Side-chain swaps in a minibinder against a Burkholderiaceae response regulator

A phenylalanine on a short strand is the landmark of this site on the target, a response regulator transcription factor from Burkholderiaceae. The 72-residue binder lays its first strand alongside it and spreads its sheet over a neighbouring target helix. All structures and binding effects here are computed, and none is measured.

Target sequence: RWDDRRPLLGCGAVDFLVKPFTDHELIDAVNLALSLDAARRVRNDTHDELRQSFELLTRREREVLAYVVSGALNKQIASHLGLSLITIKQHRAAVMRKMNASSLADLVRKSEAIGVQLAT

Starting binder: SPPTWTLQIFVEADGMPVASLSSDEEDPIIWGDDPDQLLRRVDENLVAHGLRLSAEDRRRMEAAVRALWAAR

Structure prediction before any mutation:
Amino acid sequence: RWDDRRPLLGCGAVDFLVKPFTDHELIDAVNLALSLDAARRVRNDTHDELRQSFELLTRREREVLAYVVSGALNKQIASHLGLSLITIKQHRAAVMRKMNASSLADLVRKSEAIGVQLAT
Amino acid sequence: SPPTWTLQIFVEADGMPVASLSSDEEDPIIWGDDPDQLLRRVDENLVAHGLRLSAEDRRRMEAAVRALWAAR
Repeated sequence: RWDDRRPLLGCGAVDFLVKPFTDHELIDAVNLALSLDAARRVRNDTHDELRQSFELLTRREREVLAYVVSGALNKQIASHLGLSLITIKQHRAAVMRKMNASSLADLVRKSEAIGVQLAT
Repeated sequence: SPPTWTLQIFVEADGMPVASLSSDEEDPIIWGDDPDQLLRRVDENLVAHGLRLSAEDRRRMEAAVRALWAAR
């Protein structure tokens, strides 16, 4: 259906079905987790930097941010705003990038620091 | 039965590759400043949820991410 579809003009949207770890994969997962932990770096932005980042968001991106930090799933946001799921994912990706947020938890922390209003 | 998870590689409106990791209960968006950071963050999210890709799909994902990044 058109409302669930974005124009994919060779954009490379690719789906993968992921599976839970098997018992044999547990050792590999532990080694991967140790490797990922060793590479992790986290820096806190100042309040002024966070506010500057927030000002780069478009109006629609700010609406999406409010729903995201309220705990809404992407499909719920799409329903609330009358937009396609892929459009919400694109707005959310732009929000994450502009806010320099590495995770949902990081985005929430940054949004709280500058007083972002929650969606109803 | 356990929830089904889907990993999707897609592009932002400006052509930047990004990922989503979705189930009926969660759908985080994953981004990076370069293809290596994006791939690392995808791996981190998979591990955090107890998930894996097959070796073939991991190669396909990496190839897609790098090709999309090079095409920007």

Each step is compared with the parent sequence, the best design so far. Swaps always refer to the binder, and target residues are marked as such.

1. As a result of E12D+M61I, much predicted affinity is gained. The shorter D12, on the first strand, keeps the salt bridge to target R97 and rests on target A94 as well as A93. Binder A13 gains a backbone hydrogen bond to target Q90, while I61 meets target F16 as methionine did. The shorter acid may let the loop settle closer, although neither swap is tested alone. Both enter the parent sequence.

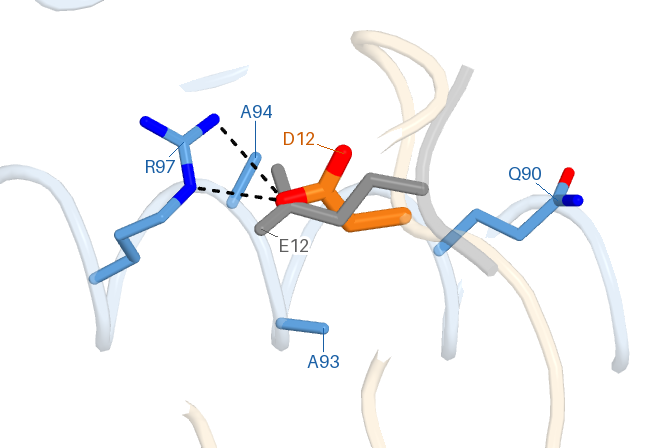
E12D beside target Q90, A93, A94 and R97, with the old side chain gray, the new one orange and target residues blue. Here and below, any dashes link polar atoms that lie close in one sampled model; the text counts only contacts that most of the models share.

2. The binder is changed by V11A+A13E+L51I+I61F. What follows for predicted binding is severe impairment. Positions 11 and 13 lose their backbone hydrogen bonds to target Q90, and binder D12 leaves target A93 and A94. I51 extends its contact to target K19 and P20, and F61 still meets target F16, so the loosened end of the first strand is the likelier cause. The swaps are discarded.

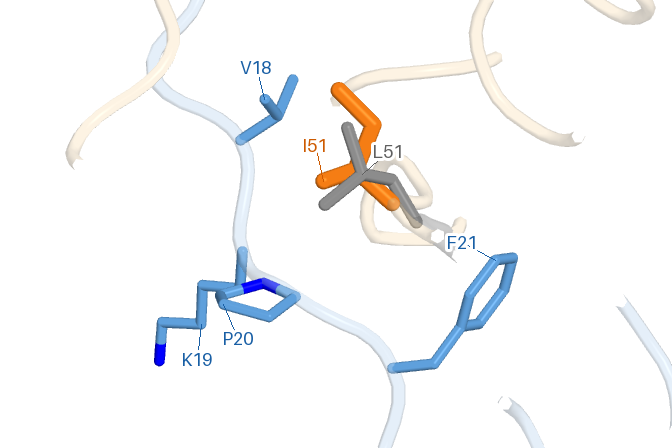
L51I beside target V18, K19, P20 and F21.

3. For this binder, I9M+A13L+S22P+L68N is predicted to hinder binding. M9 adds contact with target F16, but L13 lacks the backbone hydrogen bond to target Q90, and binder D12 again lifts off target A93 and A94. P22 and N68 only graze the target. A poorer fit around the loop plausibly outweighs the added packing, and the parent sequence stands.

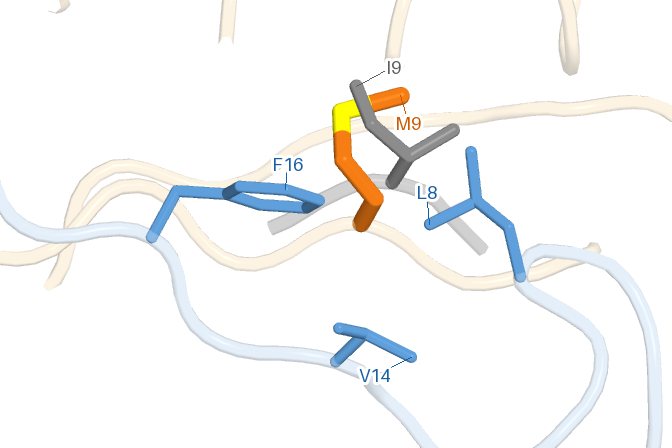
I9M beside target L8, V14 and F16.

4. W5Y+V47A+I61M+A64R improves predicted affinity for the target. On the second helix, R64 reaches across a gap that alanine left open, lying against target V14 and hydrogen-bonding to the backbone of target G12. With methionine restored at 61, binder L7 and I9 both pack against target F16. Y5 loses a backbone hydrogen bond to target V18, and A47 retreats from target A29 and A33, so the gain probably lies around the target strand. All four swaps are carried forward.

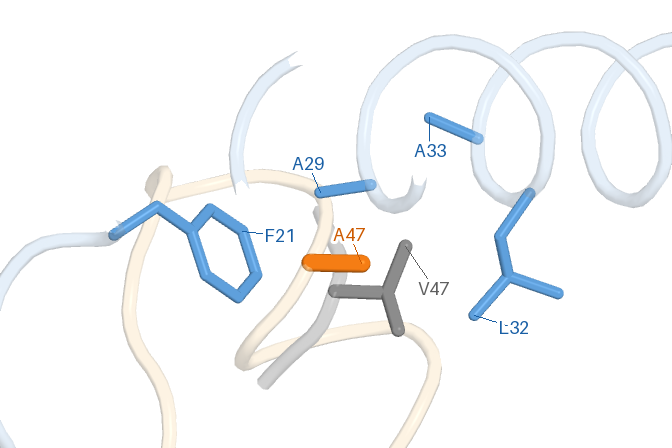
V47A beside target F21, A29, L32 and A33.

5. With Y5W+R64A+W69F, predicted affinity is lost. W5 recovers its backbone hydrogen bond to target V18, but A64 gives up the bond to target G12 and scarcely reaches target V14. Position 69 has no lasting target contact either way. This supports a useful role for a long side chain at 64, without isolating it. The parent sequence is retained.

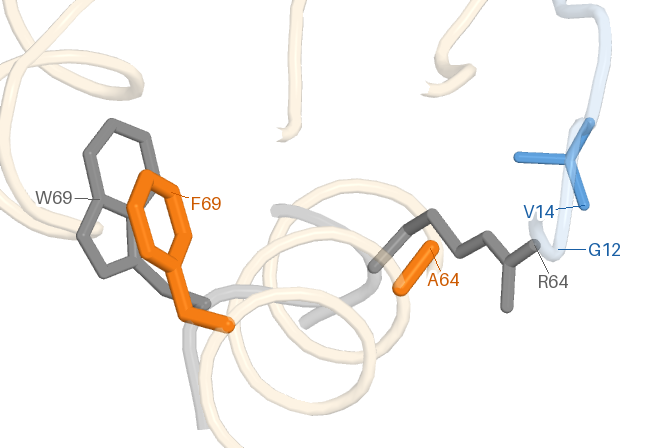
R64A and W69F, shown with target G12 and V14.

6. The next change is D12Q+R60K, and modelled binding is impaired. Neutral Q12 hydrogen-bonds to target R97 and the backbone of target Q90, but cannot form a salt bridge. Binder A13 loses its hold on target Q90 and H91, and K60 largely withdraws from target F16. Both the charge and the short reach of aspartate may matter here. Neither swap is kept.

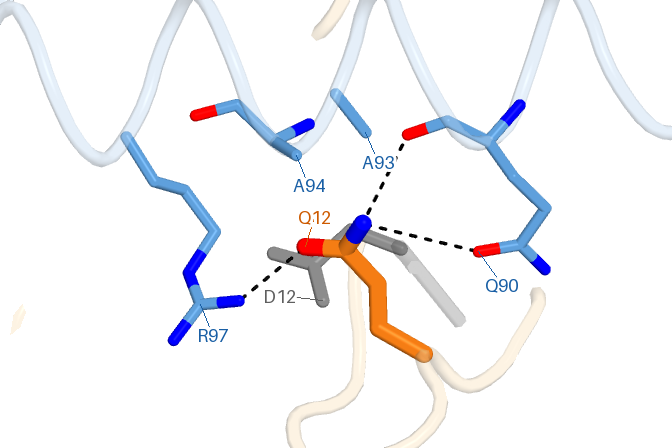
D12Q beside target Q90, A93, A94 and R97.

7. Q8H+I9Y+L53I+R64H greatly hinders predicted binding. H8 keeps a hydrogen bond to target D15 but loses the one to target K89. I53 leaves target V18, and H64 no longer bonds to target G12. Y9 preserves the strand pairing, though its ring may crowd the space beside target F16. The cost cannot be assigned to one swap, and the set is dropped.

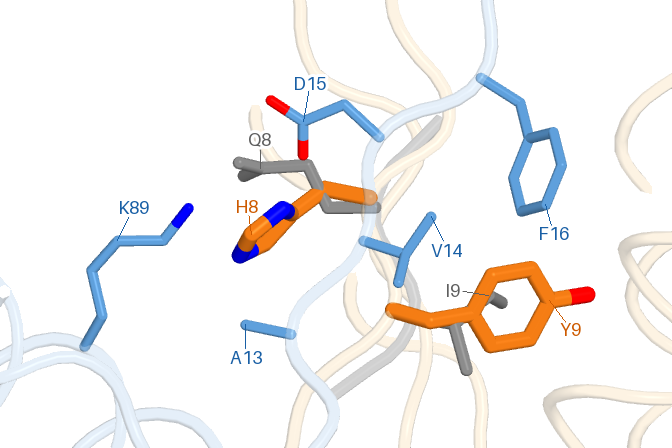
I9Y and Q8H beside target A13, V14, D15, F16 and K89.

8. D12A+I29M+R52M weakens predicted affinity sharply. A12 and M52 keep the packing of their predecessors but lose the salt bridges to target R97 and E25, respectively. Binder D14 also loses its bridge to target K98. M29 covers more of the target helix, yet nonpolar contact appears to be a poor substitute for these charge pairs. The parent sequence stands.

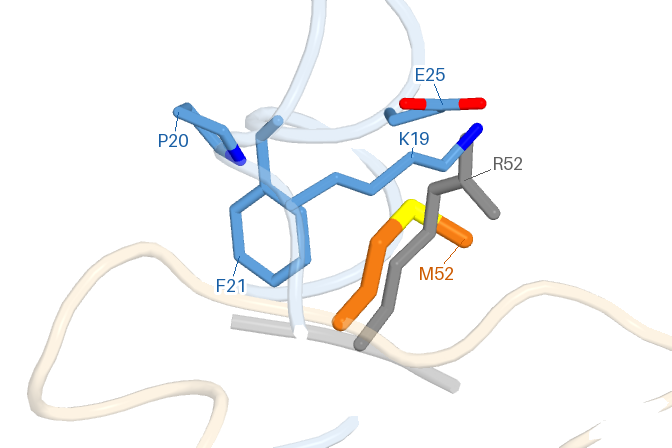
R52M beside target K19, P20, F21 and E25.

9. As a result of T6I+D12W+M16D, a great deal of predicted affinity is lost. The binder can no longer be placed reliably, so new contacts cannot be read. In the parent sequence, T6 lies against target D15, while D12 and M16 both engage target R97. A bulky, uncharged tryptophan plausibly fits badly where aspartate sat close to the helix. The swaps are discarded.

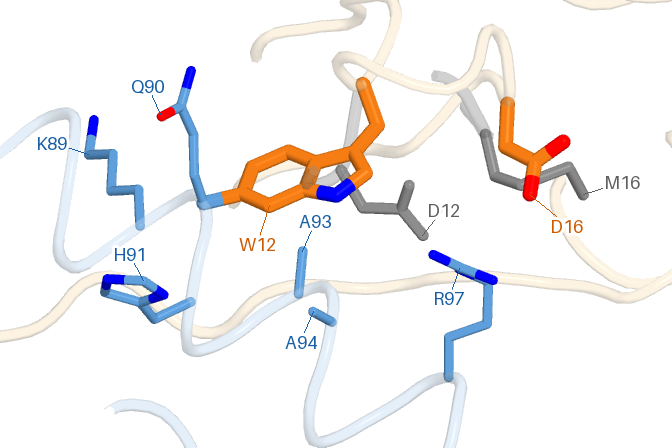
D12W and M16D, shown with target K89, Q90, H91, A93, A94 and R97.

10. The binder is changed by L7F+I9Q+L51V, and predicted binding suffers. Positions 7 and 9 lose their backbone hydrogen bonds to target F16 and V14, and the binder shifts, although V51 still touches target V18. Polar glutamine seems ill suited to the nonpolar patch that I9 occupied beside target F16. None of these swaps is adopted.

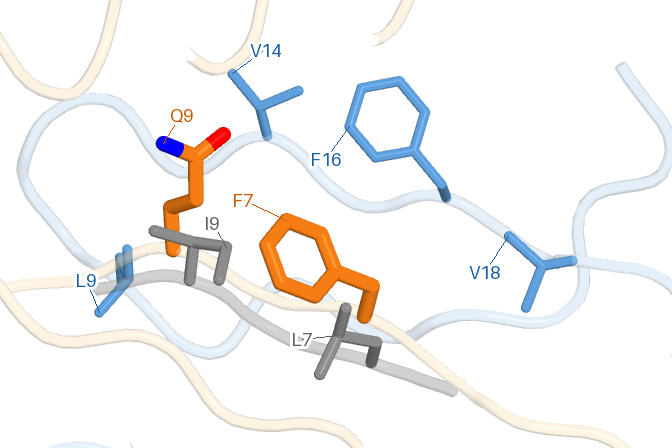
L7F and I9Q beside target L9, V14, F16 and V18.

11. For this binder, V11L+N45R is predicted to be binding-neutral. L11 keeps the hydrogen bond to target Q90, which uses the binder's backbone and so need not depend on this side chain. R45, on the first helix, adds a bond to the backbone of target S102 without evident benefit. The parent sequence is unchanged.

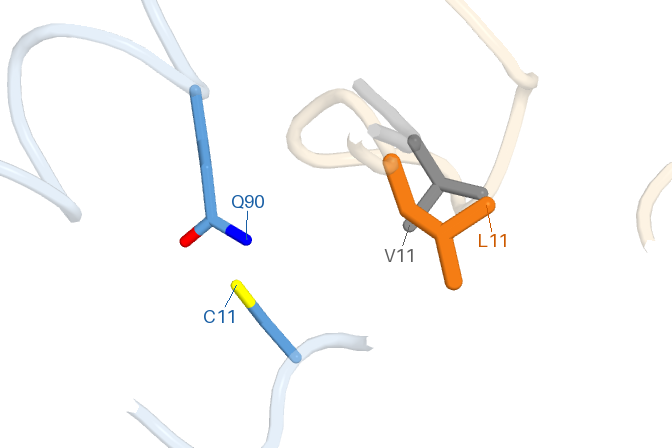
V11L beside target C11 and Q90.

12. V11L+R60A leaves predicted affinity about as it is. L11 again holds target Q90, and A60 still touches target F16 from the second helix. The long, charged side chain of R60 therefore appears dispensable. The pair is not carried forward.

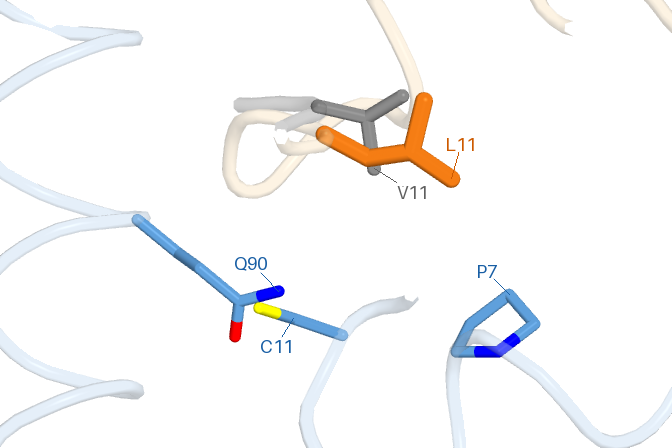
V11L beside target P7, C11 and Q90.

13. With P28N+S54P+R60A, predicted affinity is gained. P54, in the loop before the second helix, packs against target K19, where serine made no lasting contact. N28 stays clear of the target, and A60 remains against target F16. Since R60A accompanied no gain in step 12, the other swaps are the likelier contributors, perhaps through the new contact or altered backbone flexibility. All three enter the parent sequence.

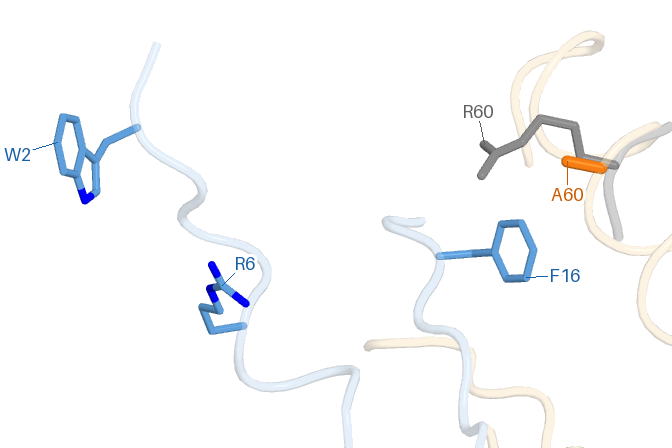
R60A beside target W2, R6 and F16.

14. The binder is changed by T6A+L7F+M16Q, with no net effect on modelled binding. A6 loses contact with target D15, while Q16 still lies against target R97. F7 keeps the strand pairing and packs on target F16 and V18. Its good fit here points toward I9Q or L51V as the trouble in step 10. The parent sequence stands.

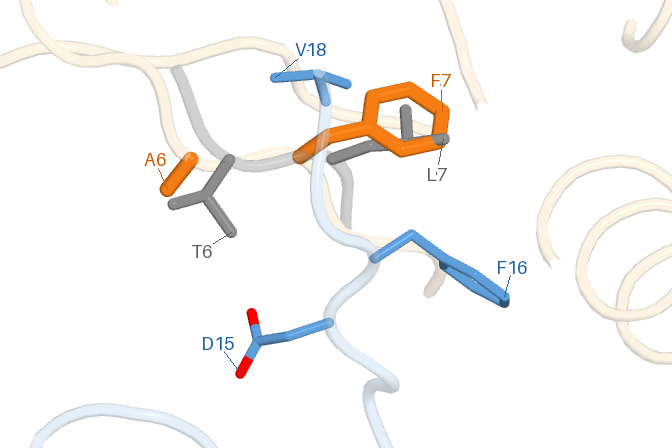
L7F and T6A beside target D15, F16 and V18.

15. L7I+A47R is binding-neutral in the predictions. I7 preserves both the backbone bond and the packing with target F16, suggesting that several hydrophobic shapes suit this position. R47 reaches target F21 and L32, while binder R52 loses packing against target E25. These changes may offset each other, and neither swap is kept.

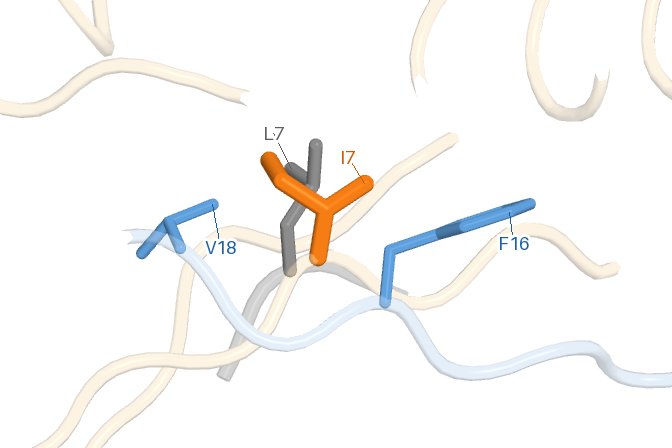
L7I beside target F16 and V18.

16. A13M+R64L leaves expected affinity essentially unchanged. Unlike the earlier glutamate and leucine, M13 keeps the backbone bond to target Q90 and the packing on target H91, so size alone does not explain those losses. L64 trades the bond to target G12 for nonpolar contact with target L8, V14 and F16. Filling this space may matter more than charge. The parent sequence is retained.

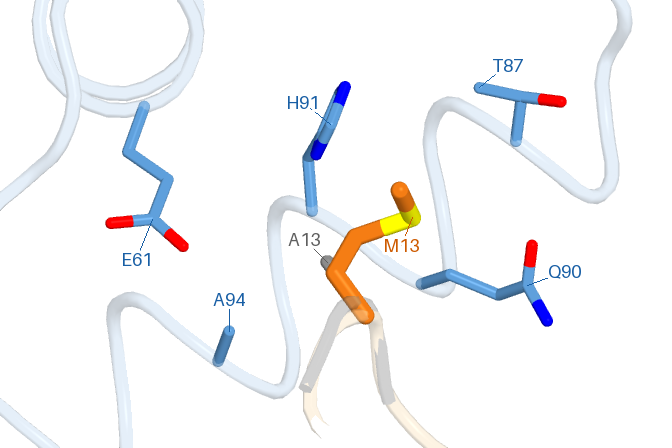
A13M beside target E61, T87, Q90, H91 and A94.

17. As a result of D27I+W31H, predicted affinity falls steeply, and no dependable bound arrangement emerges. In the parent sequence, D27 on the third strand hydrogen-bonds to target N74 and pairs with target K89, while W31 covers target M96, R97 and N100. Isoleucine cannot make those polar bonds, and histidine offers less surface, so either could be responsible. Both are discarded.

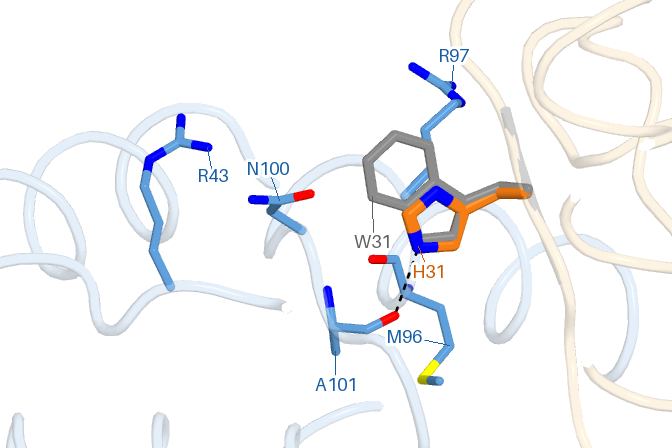
W31H, shown with target R43, M96, R97, N100 and A101.

18. The binder is changed by T6A+D27T+I29E+A47R. What follows is a large impairment of predicted binding. T27 loses the links to target N74 and K89, and binder F10 and S20 also release target K89. E29 gains a salt bridge to target R92, but places a charge against nonpolar target A93 and M96. T6A and A47R each appeared in neutral steps, which implicates the third-strand swaps. The set is dropped.

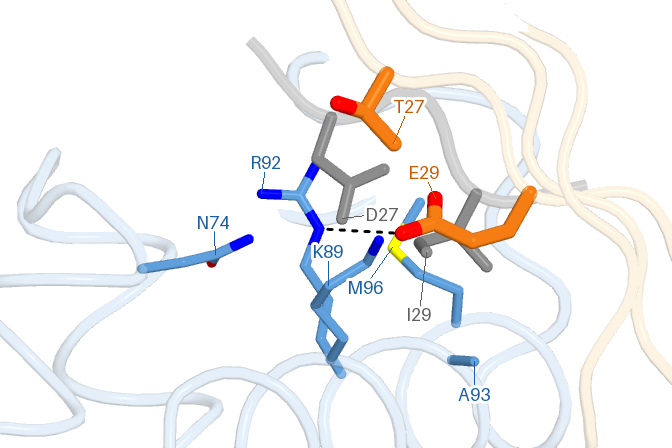
I29E and D27T beside target N74, K89, R92, A93 and M96.

The best design overall comes from step 13 and differs from the start by W5Y+E12D+P28N+V47A+S54P+R60A+A64R. Its predicted binding is far better than the starting binder's, and its interface is modelled with confidence.

Final binder: SPPTYTLQIFVDADGMPVASLSSDEEDNIIWGDDPDQLLRRVDENLAAHGLRLPAEDRRAMEARVRALWAAR

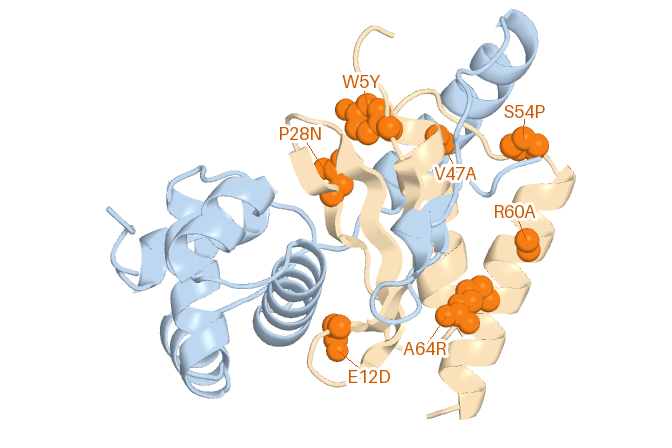
The final complex, with the target pale blue, the binder pale orange and side chains that differ from the start as orange spheres.

The predictions favor a binder that pairs its first strand with target V14 and F16 and surrounds that phenylalanine with nonpolar side chains. Leucine, isoleucine or phenylalanine serves at binder position 7, alongside I9, L53 and M61. Position 64 appears to want a long side chain, arginine or leucine, against target V14. In the nearby binder loop, the favored arrangement has L51 on target V18, R52 paired with target E25, and P54 against target K19.

Along the target's helical face, the predictions favor short acids at binder positions 12 and 27, facing target R97 and K89, with backbone bonds from positions 11 and 13 to target Q90. Binder F10, I29 and W31 supply the hydrophobic cover. Although most swaps are seen only in combination, the changes to avoid are those that remove charge at 12, 27 or 52, replace I9, shrink W31, or pull the loop at 13 away from target Q90.